Designing a minibinder against the PGDYG protein

The target is the PGDYG protein, or possibly one domain of it, with this sequence: MLELKDLDLREDAQAGRYVKDETVQVAFAAESGALMSLEGANRYERGDALISSATGERWVVSRERFDAKYLPAEAGLAHGVDGAYRNRPSVVLARRMDEAFRIARSAAGDVLQGEAGDWVMQYAPGDYGVTQAQRFARVYRPAE

Its site consists mostly of strands and loops. The target offers hydrophobic side chains such as L38 and V130, polar ones such as Q113 and Y123, acids including E39, E57 and D127, and bases including K20, R102 and R135.

The starting binder, our initial lead, has 63 residues and three helices: MTEEEQVEAGKQELRDIILVFMKDPTPANRAAVLAKRMELIERFPGHAEEVRAVVRHQARPFQ

Every structure and binding outcome described here is a computational prediction, not a measurement. Mutations always refer to the binder, and each variant is built from and compared with the current lead.

Variant 1. Do R37H, Q58Y and R60H leave the target bound more firmly than the current lead does?

Prediction: No, less firmly. In the lead, binder R37 on helix 2 and Q58 on helix 3 hydrogen-bond to the backbones of target L38 and Q113, respectively, while binder R60 forms a salt bridge with target D127. The variant cannot be placed reliably, so its contacts are unknown.

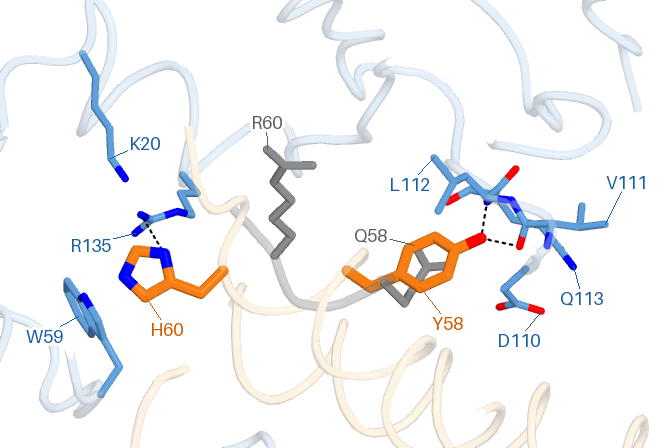
R60H and Q58Y with target residues including W59, L112 and Q113, with old side chains gray, new ones orange and target residues blue. Throughout, dashed lines are the polar contacts of just the one model drawn; the text counts only contacts that most of the models share.

Variant 2. What's the verdict on R52M with R60A?

Prediction: Unfavourable, with weaker binding. On helix 3, binder R52 only grazes target E39, whereas R60 rests against target Y123 and pairs with D127. Alanine lacks that reach and charge, a plausible cause, though neither mutation is isolated and no dependable pose emerges.

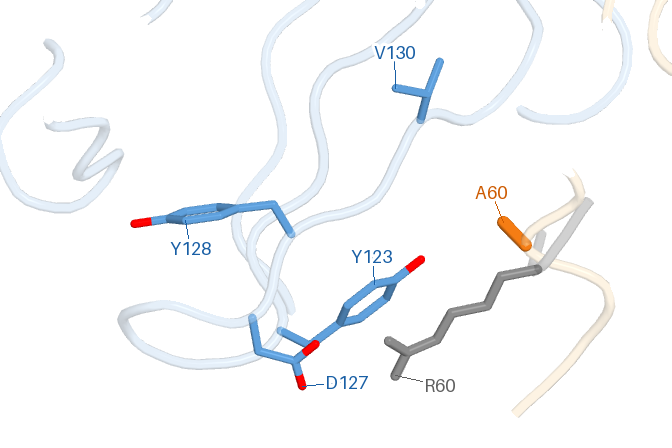
R60A with target Y123, D127, Y128 and V130.

Variant 3. Does R15V improve binding, or is it a liability?

Prediction: It's a liability. Binder R15, on helix 1, only skims target G109, V111 and Q113, and the variant's placement is uncertain. Such light contacts do not explain the loss.

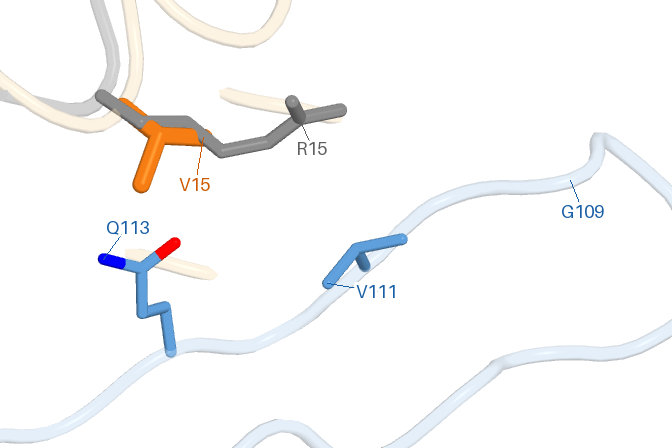
R15V with target G109, V111 and Q113.

Variant 4. Compared with the current lead, has the Q58L version improved binding?

Prediction: No, binding has declined. Binder Q58 lies against target Q113 and hydrogen-bonds to its backbone. Leucine is similar in size but has no amide, which suggests the bond matters, although there is no trustworthy pose to confirm it.

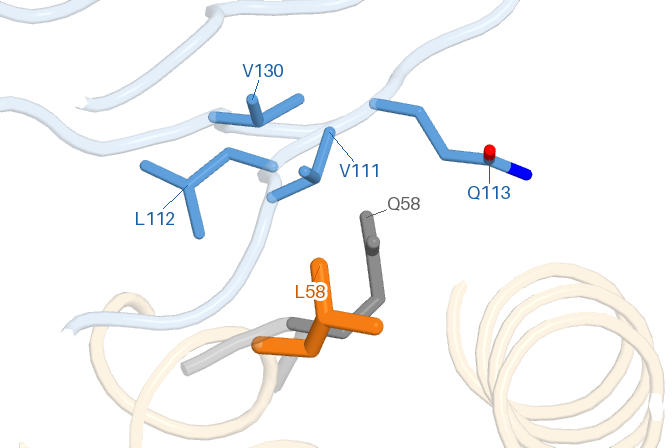
Q58L with target V111, L112, Q113 and V130.

Variant 5. Can you tell whether L34R with P61D improves or worsens binding?

Prediction: Improves it greatly, making this the current lead. On helix 3, binder P61 sits against target V130 and T131, its backbone bonded to R135. Aspartate keeps that bond and adds salt bridges to target K20 and R135, a backbone bond to K20 and a hydrogen bond to Y140. On helix 2, the new R34 trades contact with target L38 for a light touch on M36. Binder R15 also gains a salt bridge to target D110, and binder P25 and R30 reach target T55. An acid between two bases is the likeliest source of the gain, but the mutations are not tested separately.

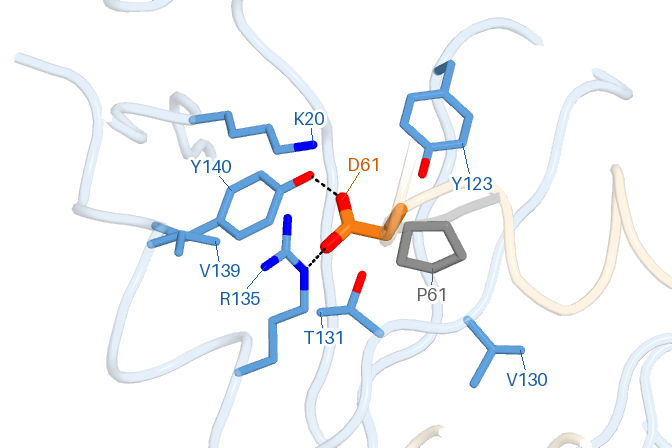
P61D with target residues including K20, T131, R135 and Y140.

Variant 6. Does R37M leave the target bound more firmly than the current lead does?

Prediction: Yes, more firmly, and the mutation is carried forward. Methionine gives up the hydrogen bond to the backbone of target L38 but still lies against E39. Binder R52 now bonds to the backbone of target E39, and binder D61 to target T131. A flexible, uncharged side chain here may let the interface settle better.

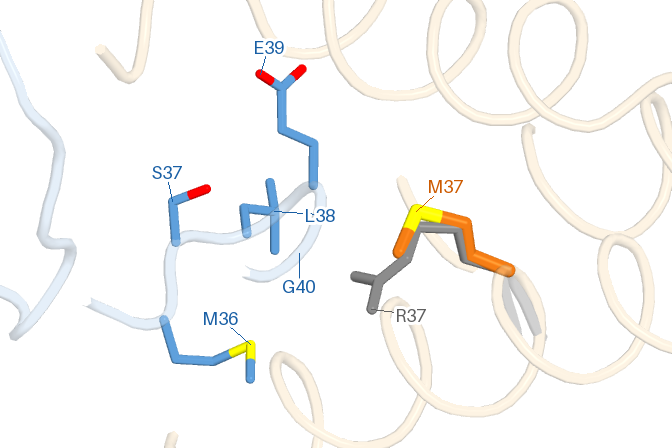
R37M with the target stretch from M36 to G40.

Variant 7. What's the verdict on M37E, R52P and D61T?

Prediction: Unfavourable, with much weaker binding. Without a reliable pose, chemistry suggests three causes. Glutamate brings a negative charge toward target E39, proline may distort helix 3 and cannot replace arginine's hydrogen bond, and threonine cannot form salt bridges with target K20 and R135.

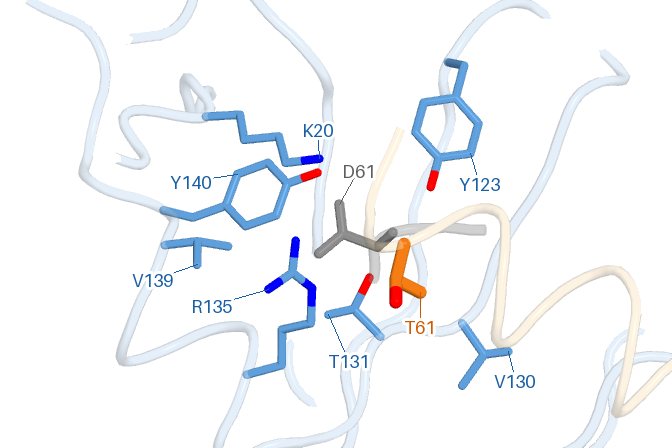
D61T with target residues including K20, T131, R135 and Y140.

Variant 8. Do R30V, Q58R and F62Y improve binding, or are they a liability?

Prediction: They're a serious liability. Binder R30, on helix 2, pairs with target E57 and bonds to the backbone of T55, whereas valine merely contacts target L38. Binder R58 preserves the bond to target Q113, and Y62 adds one to target E57. Suspicion therefore falls on R30V, though it is not isolated.

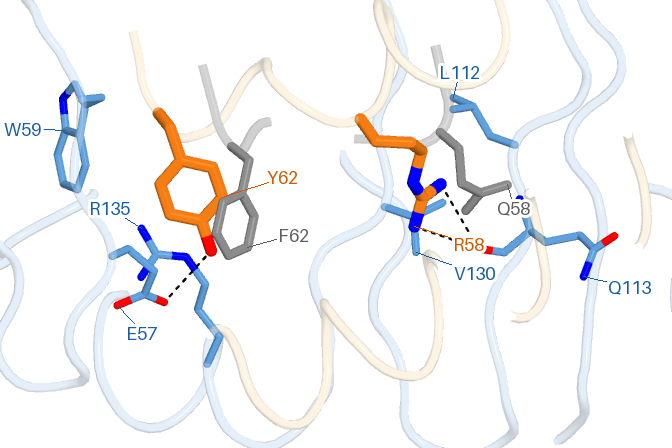
F62Y and Q58R with target E57, W59, Q113 and R135, the old binder laid onto the new pose.

Variant 9. Compared with the current lead, has the H57N version improved binding?

Prediction: No, binding is on a par, and the lead stays. On helix 3, histidine brushes target A108 and L112, and asparagine brushes target R105, D110 and L112. Neither appears to contribute much.

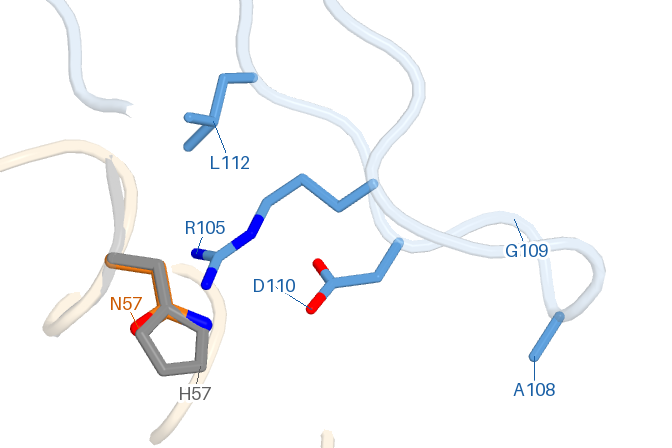
H57N with target R105, A108, G109, D110 and L112.

Variant 10. Can you tell whether R34I with Q58L improves or worsens binding?

Prediction: Worsens it greatly. Binder position 34 extends its contact from target M36 to S37 and L38, but binder L58 abandons target Q113 for L38. On helix 1, Q12 loses its bond to target R102 and L19 its contact with target Q113. The added packing apparently cannot make up for these losses.

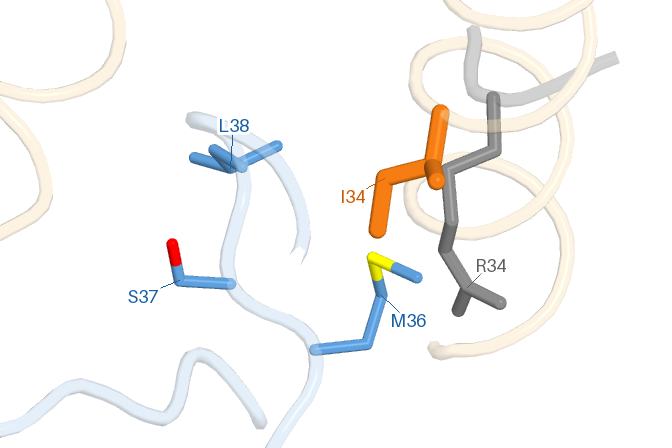
R34I with target M36, S37 and L38.

Variant 11. Do F21M and K23T leave the target bound more firmly than the current lead does?

Prediction: No, less firmly. Both sit on helix 1. Methionine keeps phenylalanine's contact with target L38 but not E57. Threonine forfeits lysine's salt bridge to target E115 and only grazes Q132 and Q134. The missing charge pair is a plausible cause, though either mutation could contribute.

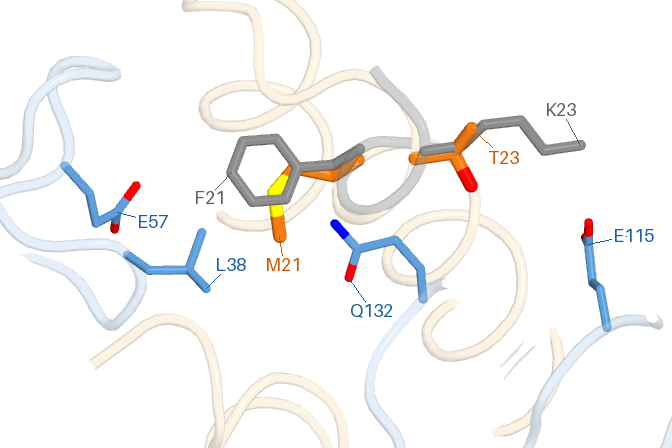
F21M and K23T with target L38, E57, E115 and Q132.

Variant 12. What's the verdict on R34V with H57M?

Prediction: Unfavourable, with weaker binding. Binder position 34 switches from target M36 to L38, while binder position 57 remains peripheral. Binder D61 loses its hydrogen bond to target T131, which may matter, but the local contacts offer no clear explanation.

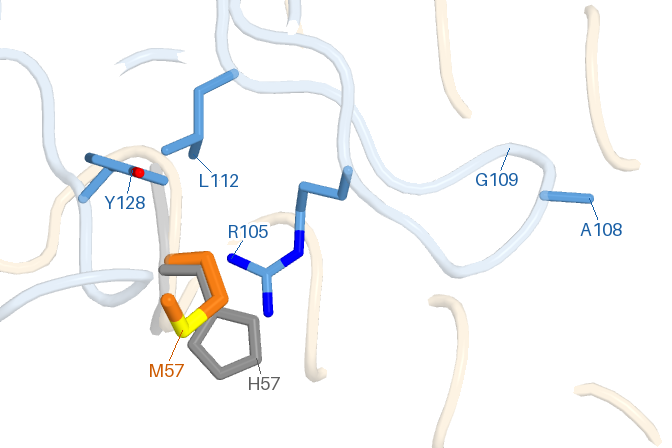
H57M with target R105, A108, G109, L112 and Y128.

Variant 13. Do L19R, R30N and H57V improve binding, or are they a liability?

Prediction: They're a serious liability. Binder R19 gains a hydrogen bond to target Q113 and a salt bridge to E115, and binder V57 nestles against target A108, D110 and L112. However, the short, neutral N30 loses arginine's bonds to target T55 and E57. Binder Q58 also shifts its bonding from target Q113 to D110 and V111, and binder Q12 releases target R102. The new contacts seem to be worth less than the old.

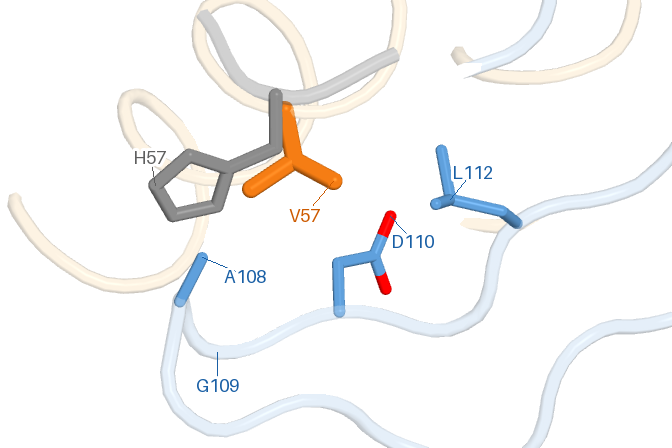
H57V with target A108, G109, D110 and L112.

Variant 14. Compared with the current lead, has the R30I version improved binding?

Prediction: No, binding has declined. Isoleucine leans on target L38, giving up the salt bridge to E57, the backbone bond to T55 and the contact with G56. This single mutation suggests that arginine's length and charge matter, consistent with the valine and asparagine variants.

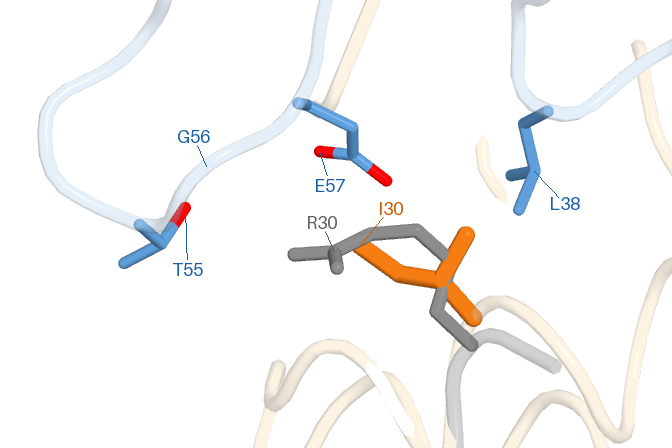
R30I with target L38, T55, G56 and E57.

Variant 15. Can you tell whether K11Y, R60F and Q63Y improve or worsen binding?

Prediction: They worsen it greatly. Binder F60 still meets target Y123 but cannot pair with D127. Position 11 on helix 1 loses its faint contact with target D110, and the binder's terminal residue leaves target W59 for a backbone bond to K69. The whole binder shifts and sheds other contacts, so blame is hard to assign.

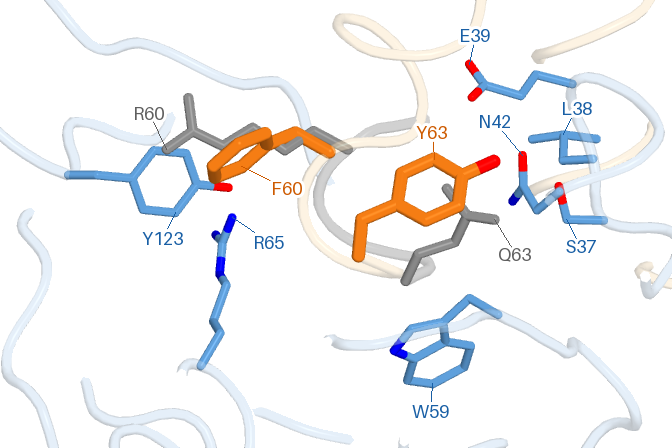
Q63Y and R60F with target residues including L38, E39, W59 and Y123.

Variant 16. Do R34I, Q58Y and Q63N leave the target bound more firmly than the current lead does?

Prediction: No, far less firmly. The original residues contact target M36, Q113 and W59, respectively, and the variant has no credible placement. Losing binder Q58 fits the earlier results, but all three mutations may contribute.

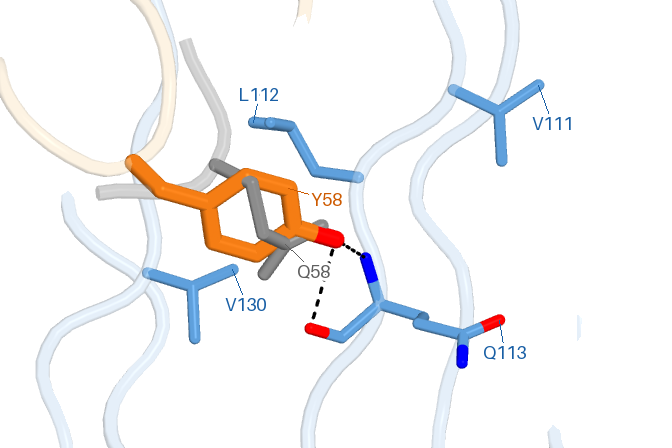
Q58Y with target V111, L112, Q113 and V130.

Variant 17. What's the verdict on K11Q, F21D and M22L?

Prediction: Unfavourable, with much weaker binding. In the lead, binder K11 grazes target D110, binder F21 covers target L38 and E57, and binder M22 meets target Q132. Aspartate would put a charge beside a hydrophobic residue and another acid, a likely mismatch, though the new pose is too uncertain to check.

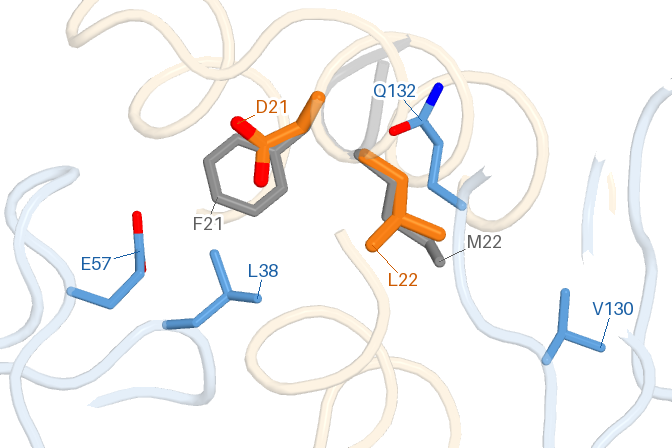
M22L and F21D with target L38, E57, V130 and Q132, the variant laid onto the earlier design's pose.

Variant 18. Do V20A, F21L and F62M improve binding, or are they a liability?

Prediction: They improve binding, and all three are kept. Binder position 20 has no lasting target contact before or after. Binder L21 retains target L38 but releases E57, and binder M62 retains target E57 but releases R135. Meanwhile, binder M22, R30 and Q63 gain contacts with target V130, L38 and K20, respectively. Smaller side chains may allow a closer fit, but no single mutation can take the credit.

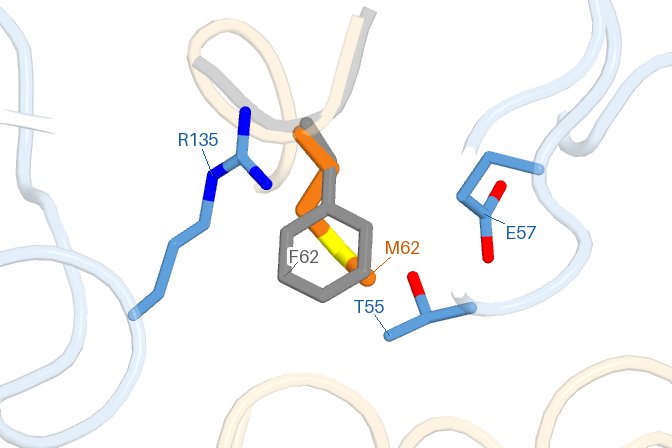
F62M with target T55, E57 and R135.

Variant 18 is the best design overall and is predicted to bind far better than the start. It carries V20A, F21L, L34R, R37M, P61D and F62M: MTEEEQVEAGKQELRDIILALMKDPTPANRAAVRAKMMELIERFPGHAEEVRAVVRHQARDMQ

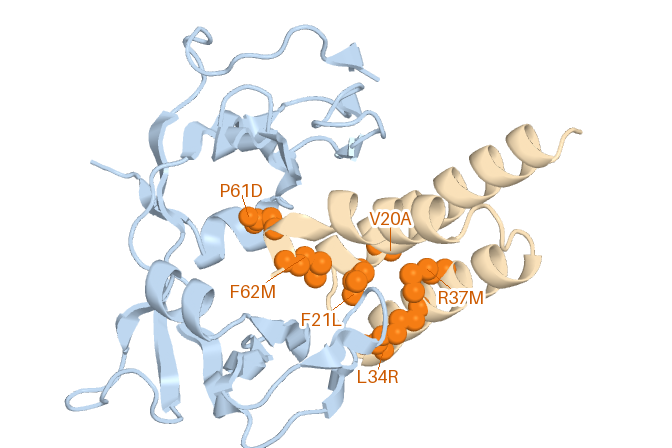
The final complex, with the target pale blue, the binder pale orange and side chains that differ from the start as orange spheres.

What does this target want from a binder? The predictions favour well-placed charges and hydrogen bonds. Aspartate at binder position 61 arrives with the largest gain, alongside R34, and in the final model it engages target K20, R135, Y123, T131 and Y140. Single mutations support arginine at binder position 30, facing target E57 and T55, and glutamine at 58, bonded to the backbone of target Q113. They also support keeping binder R15, for unclear reasons. Combined mutations suggest keeping binder K23 and R60 opposite target E115 and D127.

Around these anchors, the predictions favour flexible or medium-sized hydrophobic residues: methionine at binder position 37 against target E39 and, as part of a group, leucine at 21 against target L38 and methionine at 62 against target E57. Binder position 57 accepts histidine or asparagine. The predictions disfavour trading the polar anchors for hydrophobic packing and, on less direct evidence, placing acids at binder positions 21 or 37 or proline at 52.